# Side-chain changes in a minibinder designed against a Paenibacillus YheC/YheD family protein

The target was a YheC/YheD family protein from Paenibacillus, possibly a single domain of it: MVQKGIRLLLHKGRPFDIRVMVQRNLKGQWEATGVAGRVAHPLKVVTNGSQGGTIYPVEVLLRPYTSPEKRTALIAAMHDIGVKSARQLSTAYPGLQEIGVDLALDRHLKPWILEVNTAPDPCPFTKLKDRRMINRIVQYGKAYGRIYHLKCMKAKQGVV

The starting design was an 84-residue minibinder: MSLRDLFAALLSQYPDATVEVERRGNFLDLSVRSPELPEEAAARLVRFEFSDDDDDDDDERLEAFVRAFADLVKFQLEEARRRQ

The predicted pose of the binder on its target:
């Protein structure tokens, strides 16, 4: 019996996943506050959940596979999965303020949840040139009392 | 309801699925394997943290974590069946 795995999308021959950061906003509502792609370094694949890898804007990773309209819709769908996951978890896990959702996209552009982390590390978002995501993440975290230690020595900024 | 009873209820609708439990220090991680899921898409809910004082509060928080995990498993398996 052969189980078929996900045939992941590639960036320069390497598979990537997508991190969606989801937080309670200043009004207490769940909001997707960040989305970024991570291309895992081949030597670090065995350290799943590691802070390593090369961080890219998700749009850069999706550009070869999507029109601009499809790309916008896909990013919105990934945000929606993140927010729905947070809502579901918060009914069973009350006090939850943040999650990290790791998604994979298959060759049909369908997202799959790889992992939900109830204590996410937002440090990879510091590797994006656009600082709006990390600034919002820190702002929301500060409001509910989370102090982030933004040293991610294993993560790298991707060359775009 | 015990954790065993919660997992038995979840798995009754998904007879080929198995739940994996891993303790790593003071943390507990849950994952599921199923022939209906691609291996990379095994739903994981990670980093339940046991309290330092060992009171019964952990049992209630753990039950909530397991219930949240069951909801994630259901979501993933329903998506897999929709995509078949």
């Amino acid at each position: 019996m052969v189980q078929k795995g996900i045939r992941l999308l590639l960036h320069k021959g390497r598979p990537f996943d997508i991190r969606v950061m989801v937080q309670r906003n200043l009004k207490g509502q769940w909001e997707a506050t960040g989305v970024a792609g991570r291309v895992a370094h081949p030597l670090k694949v065995v350290t799943n959940g590691s802070q390593g890898g090369t961080i890219y804007p998700v749009e850069v990773l999706l550009r070869p596979y999507t029109s601009p309209e499809k790309r916008t819709a896909l990013i919105a769908a990934m945000h929606d999965i993140g927010v729905k996951s947070a809502r579901q978890l918060s009914t069973a896990y009350p006090g939850l303020q943040e999650i990290g959702v790791d998604l994979a996209l298959d060759r049909h552009l369908k997202p799959w949840i790889l992992e939900v982390n109830t204590a996410p590390d937002p440090c990879p978002f510091t590797k994006l040139k656009d600082r709006r995501m990390i600034n919002r993440i820190v702002q929301y975290g500060k409001a509910y009392g989370r102090i982030y230690h933004l040293k991610c020595m294993k993560a790298k900024q991707g060359v775009v | 309801m015990s954790l065993r009873d919660l997992f038995a209820a979840l798995l009754s609708q998904y007879p080929d699925a198995t739940v994996e439990v891993e303790r790593r220090g003071n943390f507990l991680d849950l994952s599921v394997r199923s022939p209906e899921l691609p291996e990379e898409a095994a739903a994981r809910l990670v980093r339940f943290e046991f309290s330092d004082d060992d009171d019964d509060d952990d049992d209630e928080r753990l039950e909530a974590f397991v219930r949240a995990f069951a909801d994630l498993v259901k979501f993933q398996l329903e998506e897999a069946r929709r995509r078949q």

The site comprised a target strand around Trp112 to Val116, a helix bearing Leu89, and a loop near the amino terminus containing Ile6. The binder met it with its third strand, the preceding loop and its second helix. All structures and binding effects described here were computed, and however plausible, they remain predictions rather than measurements.

## 1. L45F

The first candidate carried L45F in the binder's third strand, where Leu45 had rested against the target's Leu89 and Val116. The change was predicted to be deleterious relative to the starting design. No reliable binding arrangement emerged, possibly because the larger, rigid ring could not be accommodated there.

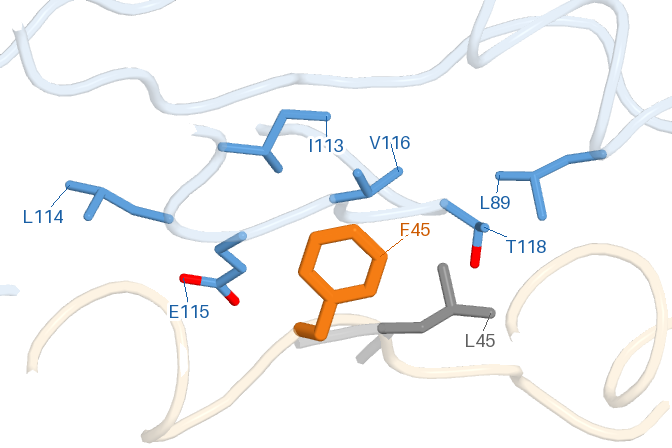
L45F near target Leu89 and Val116, with the old side chain gray, the new one orange and target residues blue. Only one of the repeated predictions is pictured each time, with dashes for its possible hydrogen bonds; the discussion ignores those that don't recur across predictions.

## 2. A41Q

Binder Ala41, in the same strand, lay against the target's Trp112. Its replacement, A41Q, underperformed in silico, and the complex could not be modelled with confidence. A long polar side chain may have suited these hydrophobic surroundings poorly.

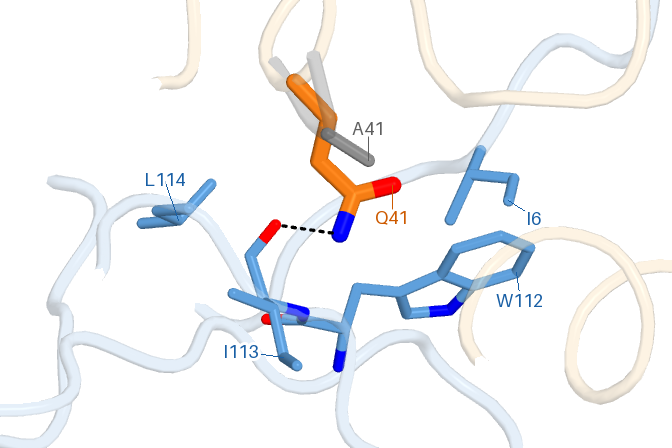
A41Q with target Ile6, Trp112, Ile113 and Leu114.

## 3. R44D

R44D reversed the charge of a binder strand residue that contacted the target's Glu115 and shared a backbone hydrogen bond with Val116. Predicted affinity fell. The variant's placement was uncertain, but repulsion between aspartate and Glu115 offered a reasonable explanation.

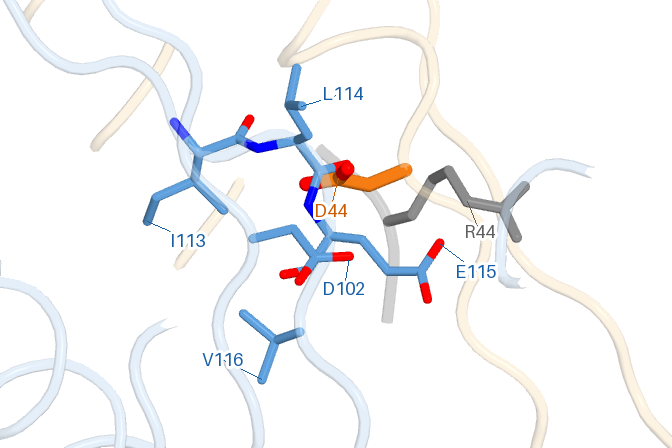
R44D, laid onto the earlier design's pose, near target Glu115 and Val116.

## 4. P38I

In the binder's loop, Pro38 sat against the target's Ile6 and Trp112. The calculation disfavored P38I and yielded no dependable pose. Because isoleucine is also hydrophobic, the result suggested that proline's ring shape or its restraint of the backbone mattered.

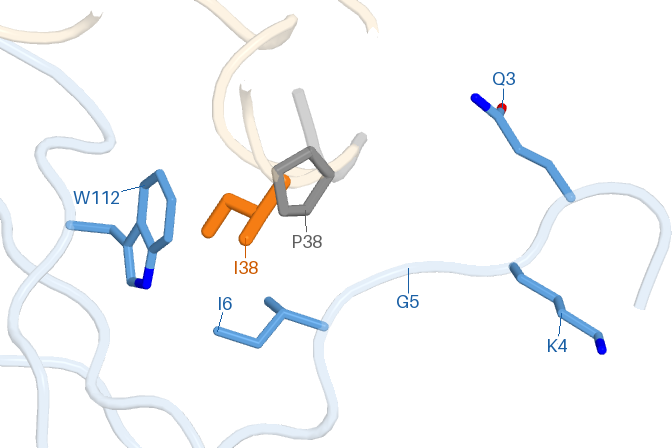
P38I with target Gln3, Ile6 and Trp112.

## 5. L45G

L45G removed the binder side chain that touched the target's Leu89 and Val116. This change was expected to hurt, and the starting design remained the current lead. No convincing complex was obtained; glycine offers no side-chain packing and may also have loosened the strand.

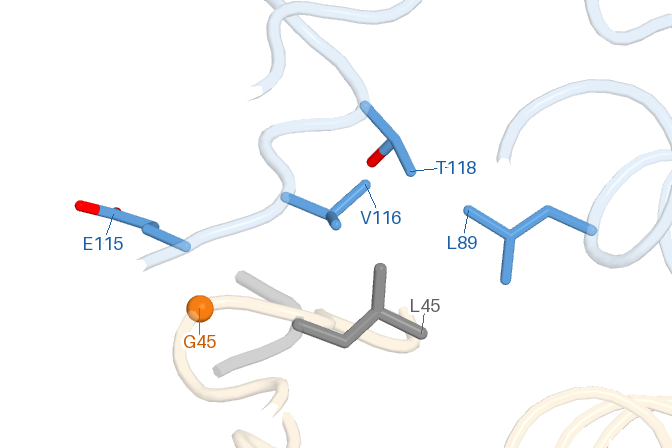
L45G with target Leu89, Glu115, Val116 and Thr118.

## 6. R47F

Binder Arg47, in the loop after the third strand, only grazed the target's Thr118. With R47F, predicted affinity rose sharply, and this candidate became the current lead.

Phe47 itself made only slight contact with the target's Tyr93, but the whole binder shifted. Its Leu37, Pro38 and Phe65 gained contacts with target Trp112, Leu8 and Leu89, respectively. Meanwhile, binder Glu40 lost its packing and hydrogen bond with Ile6, and Ala41 left Trp112. The benefit probably came from this reseating more than from the ring's own contact.

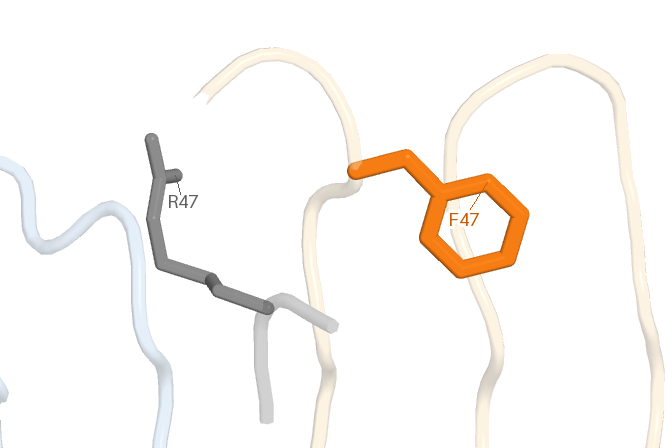
R47F, with the old binder laid onto the new pose and no target residue near enough to draw.

## 7. A41V

In the new pose, binder Ala41 lay just within reach of the target's Ile113 and Leu114. The A41V candidate outperformed the current lead in silico and replaced it. Val41 packed against Ile113, although binder Leu37 lost contact with Trp112. Unlike the glutamine tried in the earlier pose, valine is compact, nonpolar and well suited to strands, which may explain its fit.

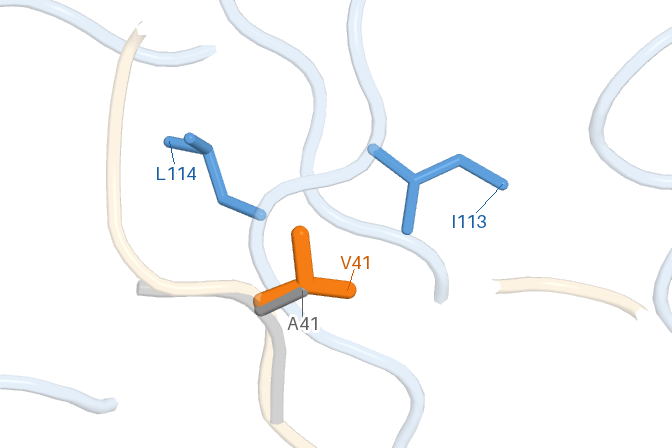
A41V beside target Ile113 and Leu114.

## 8. A68H

A68H altered the binder's second helix where alanine faced the target's Leu89. The change was strongly disfavored by the calculation, leaving no trustworthy pose. The two helices probably approached too closely to admit a bulky, polar ring.

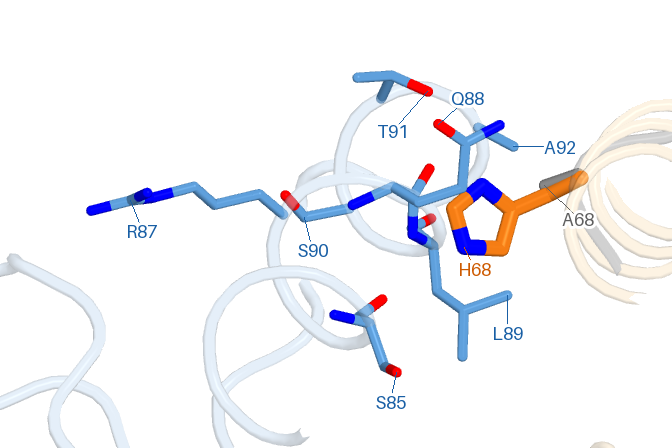
A68H, laid onto the earlier design's pose, near target Gln88, Leu89 and Ala92.

## 9. A43V

Ala43, in the binder's third strand, brushed the target's Val116. A43V was predicted to be neutral and was not retained. Valine packed against Val116, but binder Val41 lost its contact with Ile113, so one hydrophobic contact may simply have replaced another.

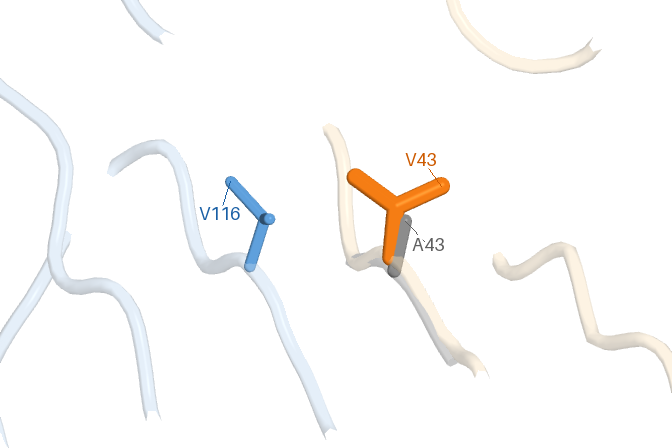
A43V beside target Val116.

## 10. E49D/A80L

This candidate combined E49D, at a binder loop position with no persistent target contact, and A80L, where helical Ala80 touched the target's Trp112. The pair underperformed in silico. Asp49 stayed clear of the target, while Leu80 reached both Ile6 and Trp112. However, binder Pro38 lost Trp112 and Val41 lost Ile113. Leucine may have crowded this patch, though the two changes were not tested separately.

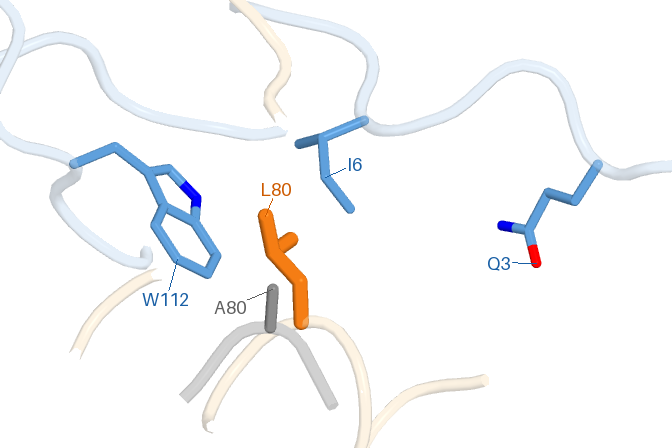
A80L with target Gln3, Ile6 and Trp112.

## 11. A42T

Binder Ala42 paired with the target strand through backbone hydrogen bonds to Leu114 and Val116. Predicted affinity fell with A42T. Threonine kept those bonds, and the contacts did not explain the decline.

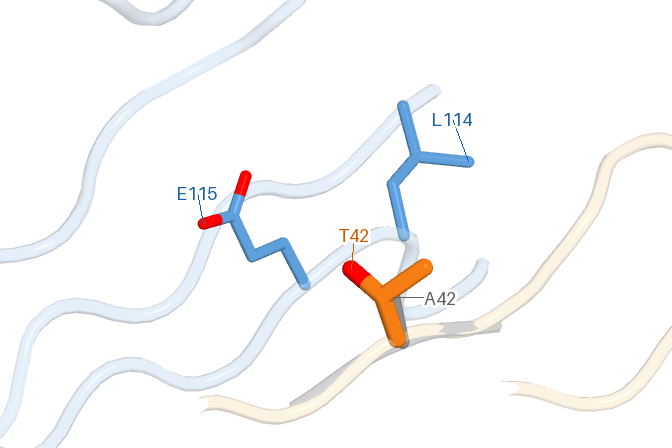
A42T beside target Leu114 and Glu115.

## 12. A42E

A42E placed an acid at the same binder position, whose backbone bonded to the target's Leu114 and Val116. It was predicted to be deleterious. Glu42 lost those bonds and only skimmed Leu114, and the salt bridge from binder Arg83 to target Asp106 disappeared. Repulsion from the target's nearby Glu115 may have disturbed the strand pairing.

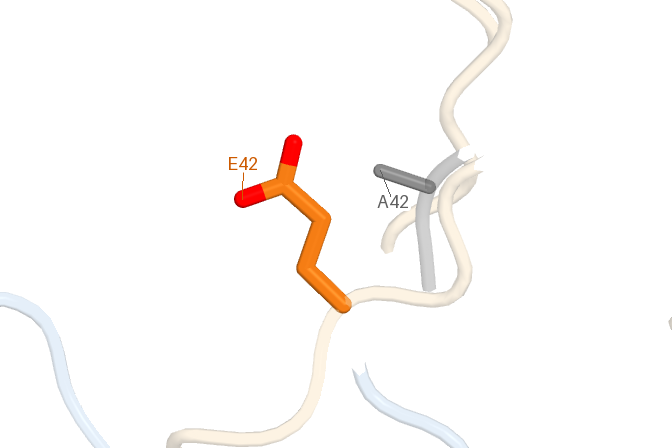
A42E, with the old binder laid onto the new pose and no target residue near enough to draw.

## 13. A42F

A42F put an aromatic ring in place of the binder alanine paired with the target's Leu114 and Val116. Predicted affinity was essentially unchanged, and alanine was kept. Phe42 preserved the backbone bonds and lay against target Glu115, perhaps offsetting the loss of binder Arg83's salt bridge with Asp106. Size alone therefore seemed not to be the constraint here.

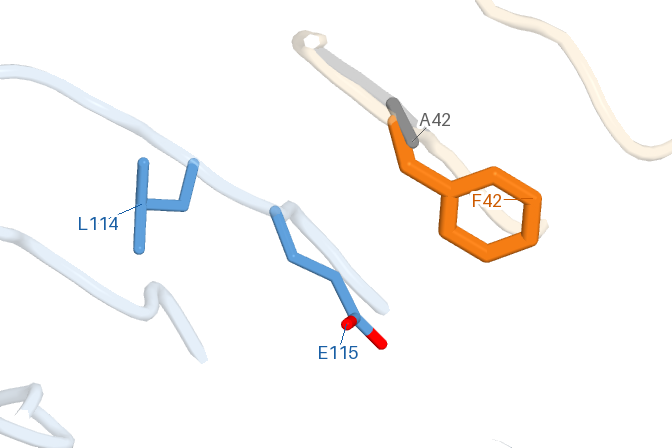
A42F beside target Leu114 and Glu115.

## 14. P38S

In the current lead, binder Pro38 nestled among the target's Ile6, Leu8 and Trp112. P38S was expected to hurt considerably. Serine touched only Gly5 and Ile6, and binder Val41 came away from Ile113. Together with the isoleucine result, this suggested that proline both filled the hydrophobic patch and held the loop in shape.

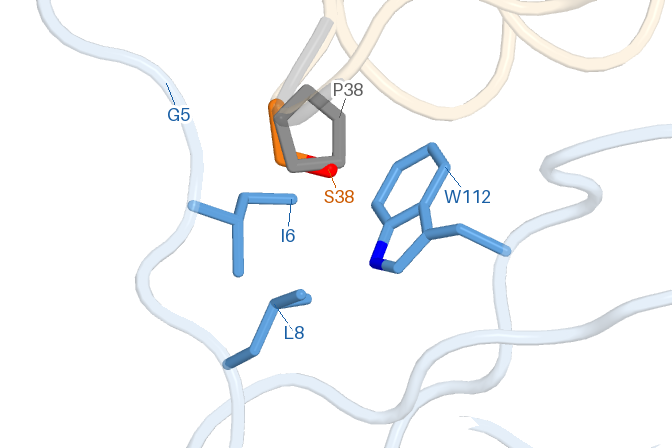
P38S with target Gly5, Ile6, Leu8 and Trp112.

## 15. L45A/F48H

L45A/F48H changed binder Leu45, by then resting on the target's Tyr93 and Thr118, and the loop residue Phe48, which had no lasting target contact. The calculation favored the pair, and this candidate became the current lead.

The new side chains did little directly: Ala45 grazed Thr118 and His48 grazed Tyr93. Elsewhere, binder Arg44 gained packing against target Glu115, Val46 formed a backbone hydrogen bond to Tyr93, and Phe65 met Tyr93. Binder Val46 and Leu72 lost contact with Ala119 and Gln88, respectively. Alanine may have made room around Tyr93 without the flexibility of glycine, but glycine and phenylalanine had been tried at position 45 in the earlier pose, and neither of the present changes could be credited alone.

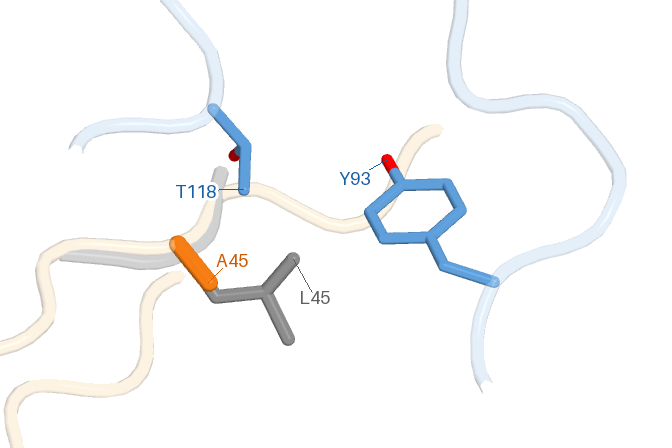
L45A with target Tyr93 and Thr118.

## 16. D58L

Asp58, in the binder's second helix, had no regular contact with the target. The calculation neither favored nor disfavored D58L, which was not kept. Leucine also remained outside the interface, the likely reason for its small effect. Binder Leu72 exchanged contacts with target Ser85 and Ile113 for ones with Gln88 and Leu89.

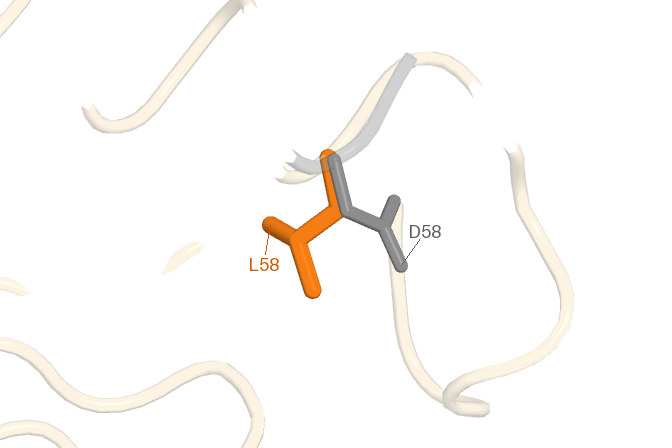
D58L, with no target residue near enough to draw.

## 17. A43V/D71K

A43V/D71K altered binder Ala43, which lightly touched the target's Val116, and helical Asp71, which hydrogen-bonded to the target's Gln88. The candidate performed about as well as the current lead in silico and did not replace it. Val43 packed against Val116, and Lys71 lay against Gln88 without the hydrogen bond. Binder Phe65 lost Thr118 and Phe69 lost Val116, so gains and losses may have balanced.

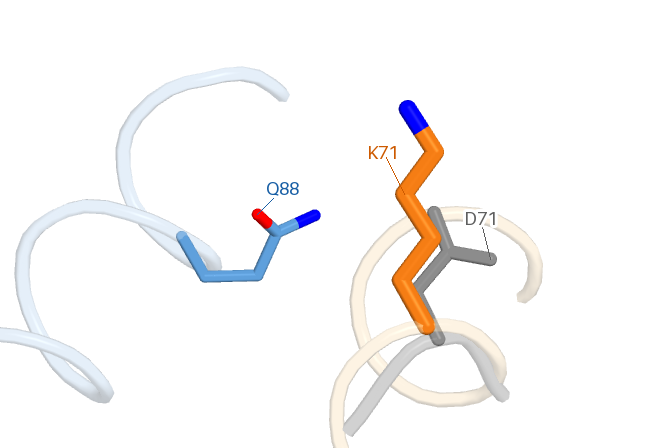
D71K beside target Gln88.

## 18. E49Q

E49Q removed the charge from binder Glu49, a loop residue without a consistent target partner. The change was predicted to be neutral and was not adopted. Glutamine found no partner either, suggesting that this charge contributed little.

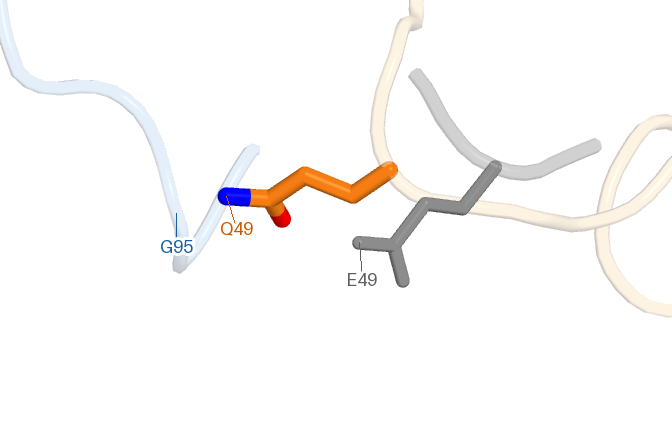
E49Q near target Gly95.

## The resulting design and the preferences of the site

The best design overall was candidate 15, carrying A41V/L45A/R47F/F48H. It far outperformed the starting design in silico, and its interface was predicted with confidence.

Its sequence was: MSLRDLFAALLSQYPDATVEVERRGNFLDLSVRSPELPEEVAARAVFHEFSDDDDDDDDERLEAFVRAFADLVKFQLEEARRRQ

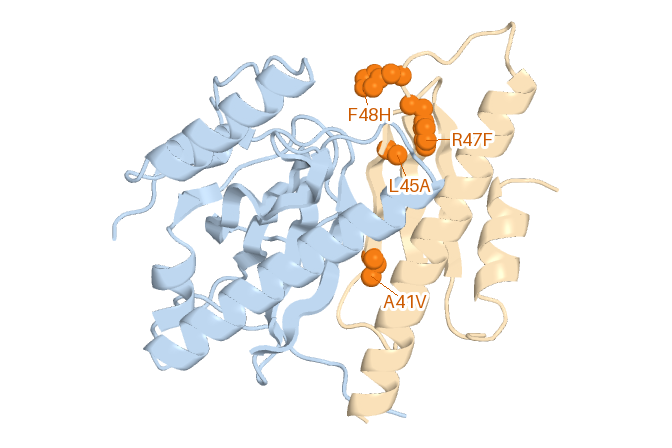
The final complex, with the target pale blue, the binder pale orange and side chains differing from the start as orange spheres.

The predictions favored a binder strand paired with the target's own, with backbone hydrogen bonds from Ala42 to Leu114 and Val116, from Arg44 to Val116 and Thr118, and from Val46 to Tyr93 and Thr118. At one end, they favored proline at binder position 38 against target Ile6, Leu8 and Trp112, and a compact hydrophobic residue at 41 against Ile113. At the other, they favored phenylalanine at 47, which ultimately packed against Tyr93, and alanine at 45 together with histidine at 48.

The binder's helix supplied the rest of the modelled interface. Small Ala68 faced target Leu89, while hydrophobic Phe65, Phe69 and Leu72 covered Leu89, Tyr93, Val116 and Ile113. Binder Gln76 hydrogen-bonded to the backbone of Ile113, and Glu79 and Arg83 formed salt bridges with target Lys110 and Asp106. Apart from Ala68, these residues were never varied, so their importance was inferred from contacts alone.

The calculations argued against replacing binder Pro38, placing acids at 42 or 44 near the target's Glu115, and adding bulk at 68 or, less certainly, 80. Threonine at 42 was also disfavored, as were glutamine at 41 and glycine or phenylalanine at 45 in the starting pose. Extra packing at 42 or 43 brought no predicted gain, nor did changes at the noncontacting positions 49 and 58. Overall, the predictions favored side chains that preserved the strand pairing and let the hydrophobic contacts at both ends form together.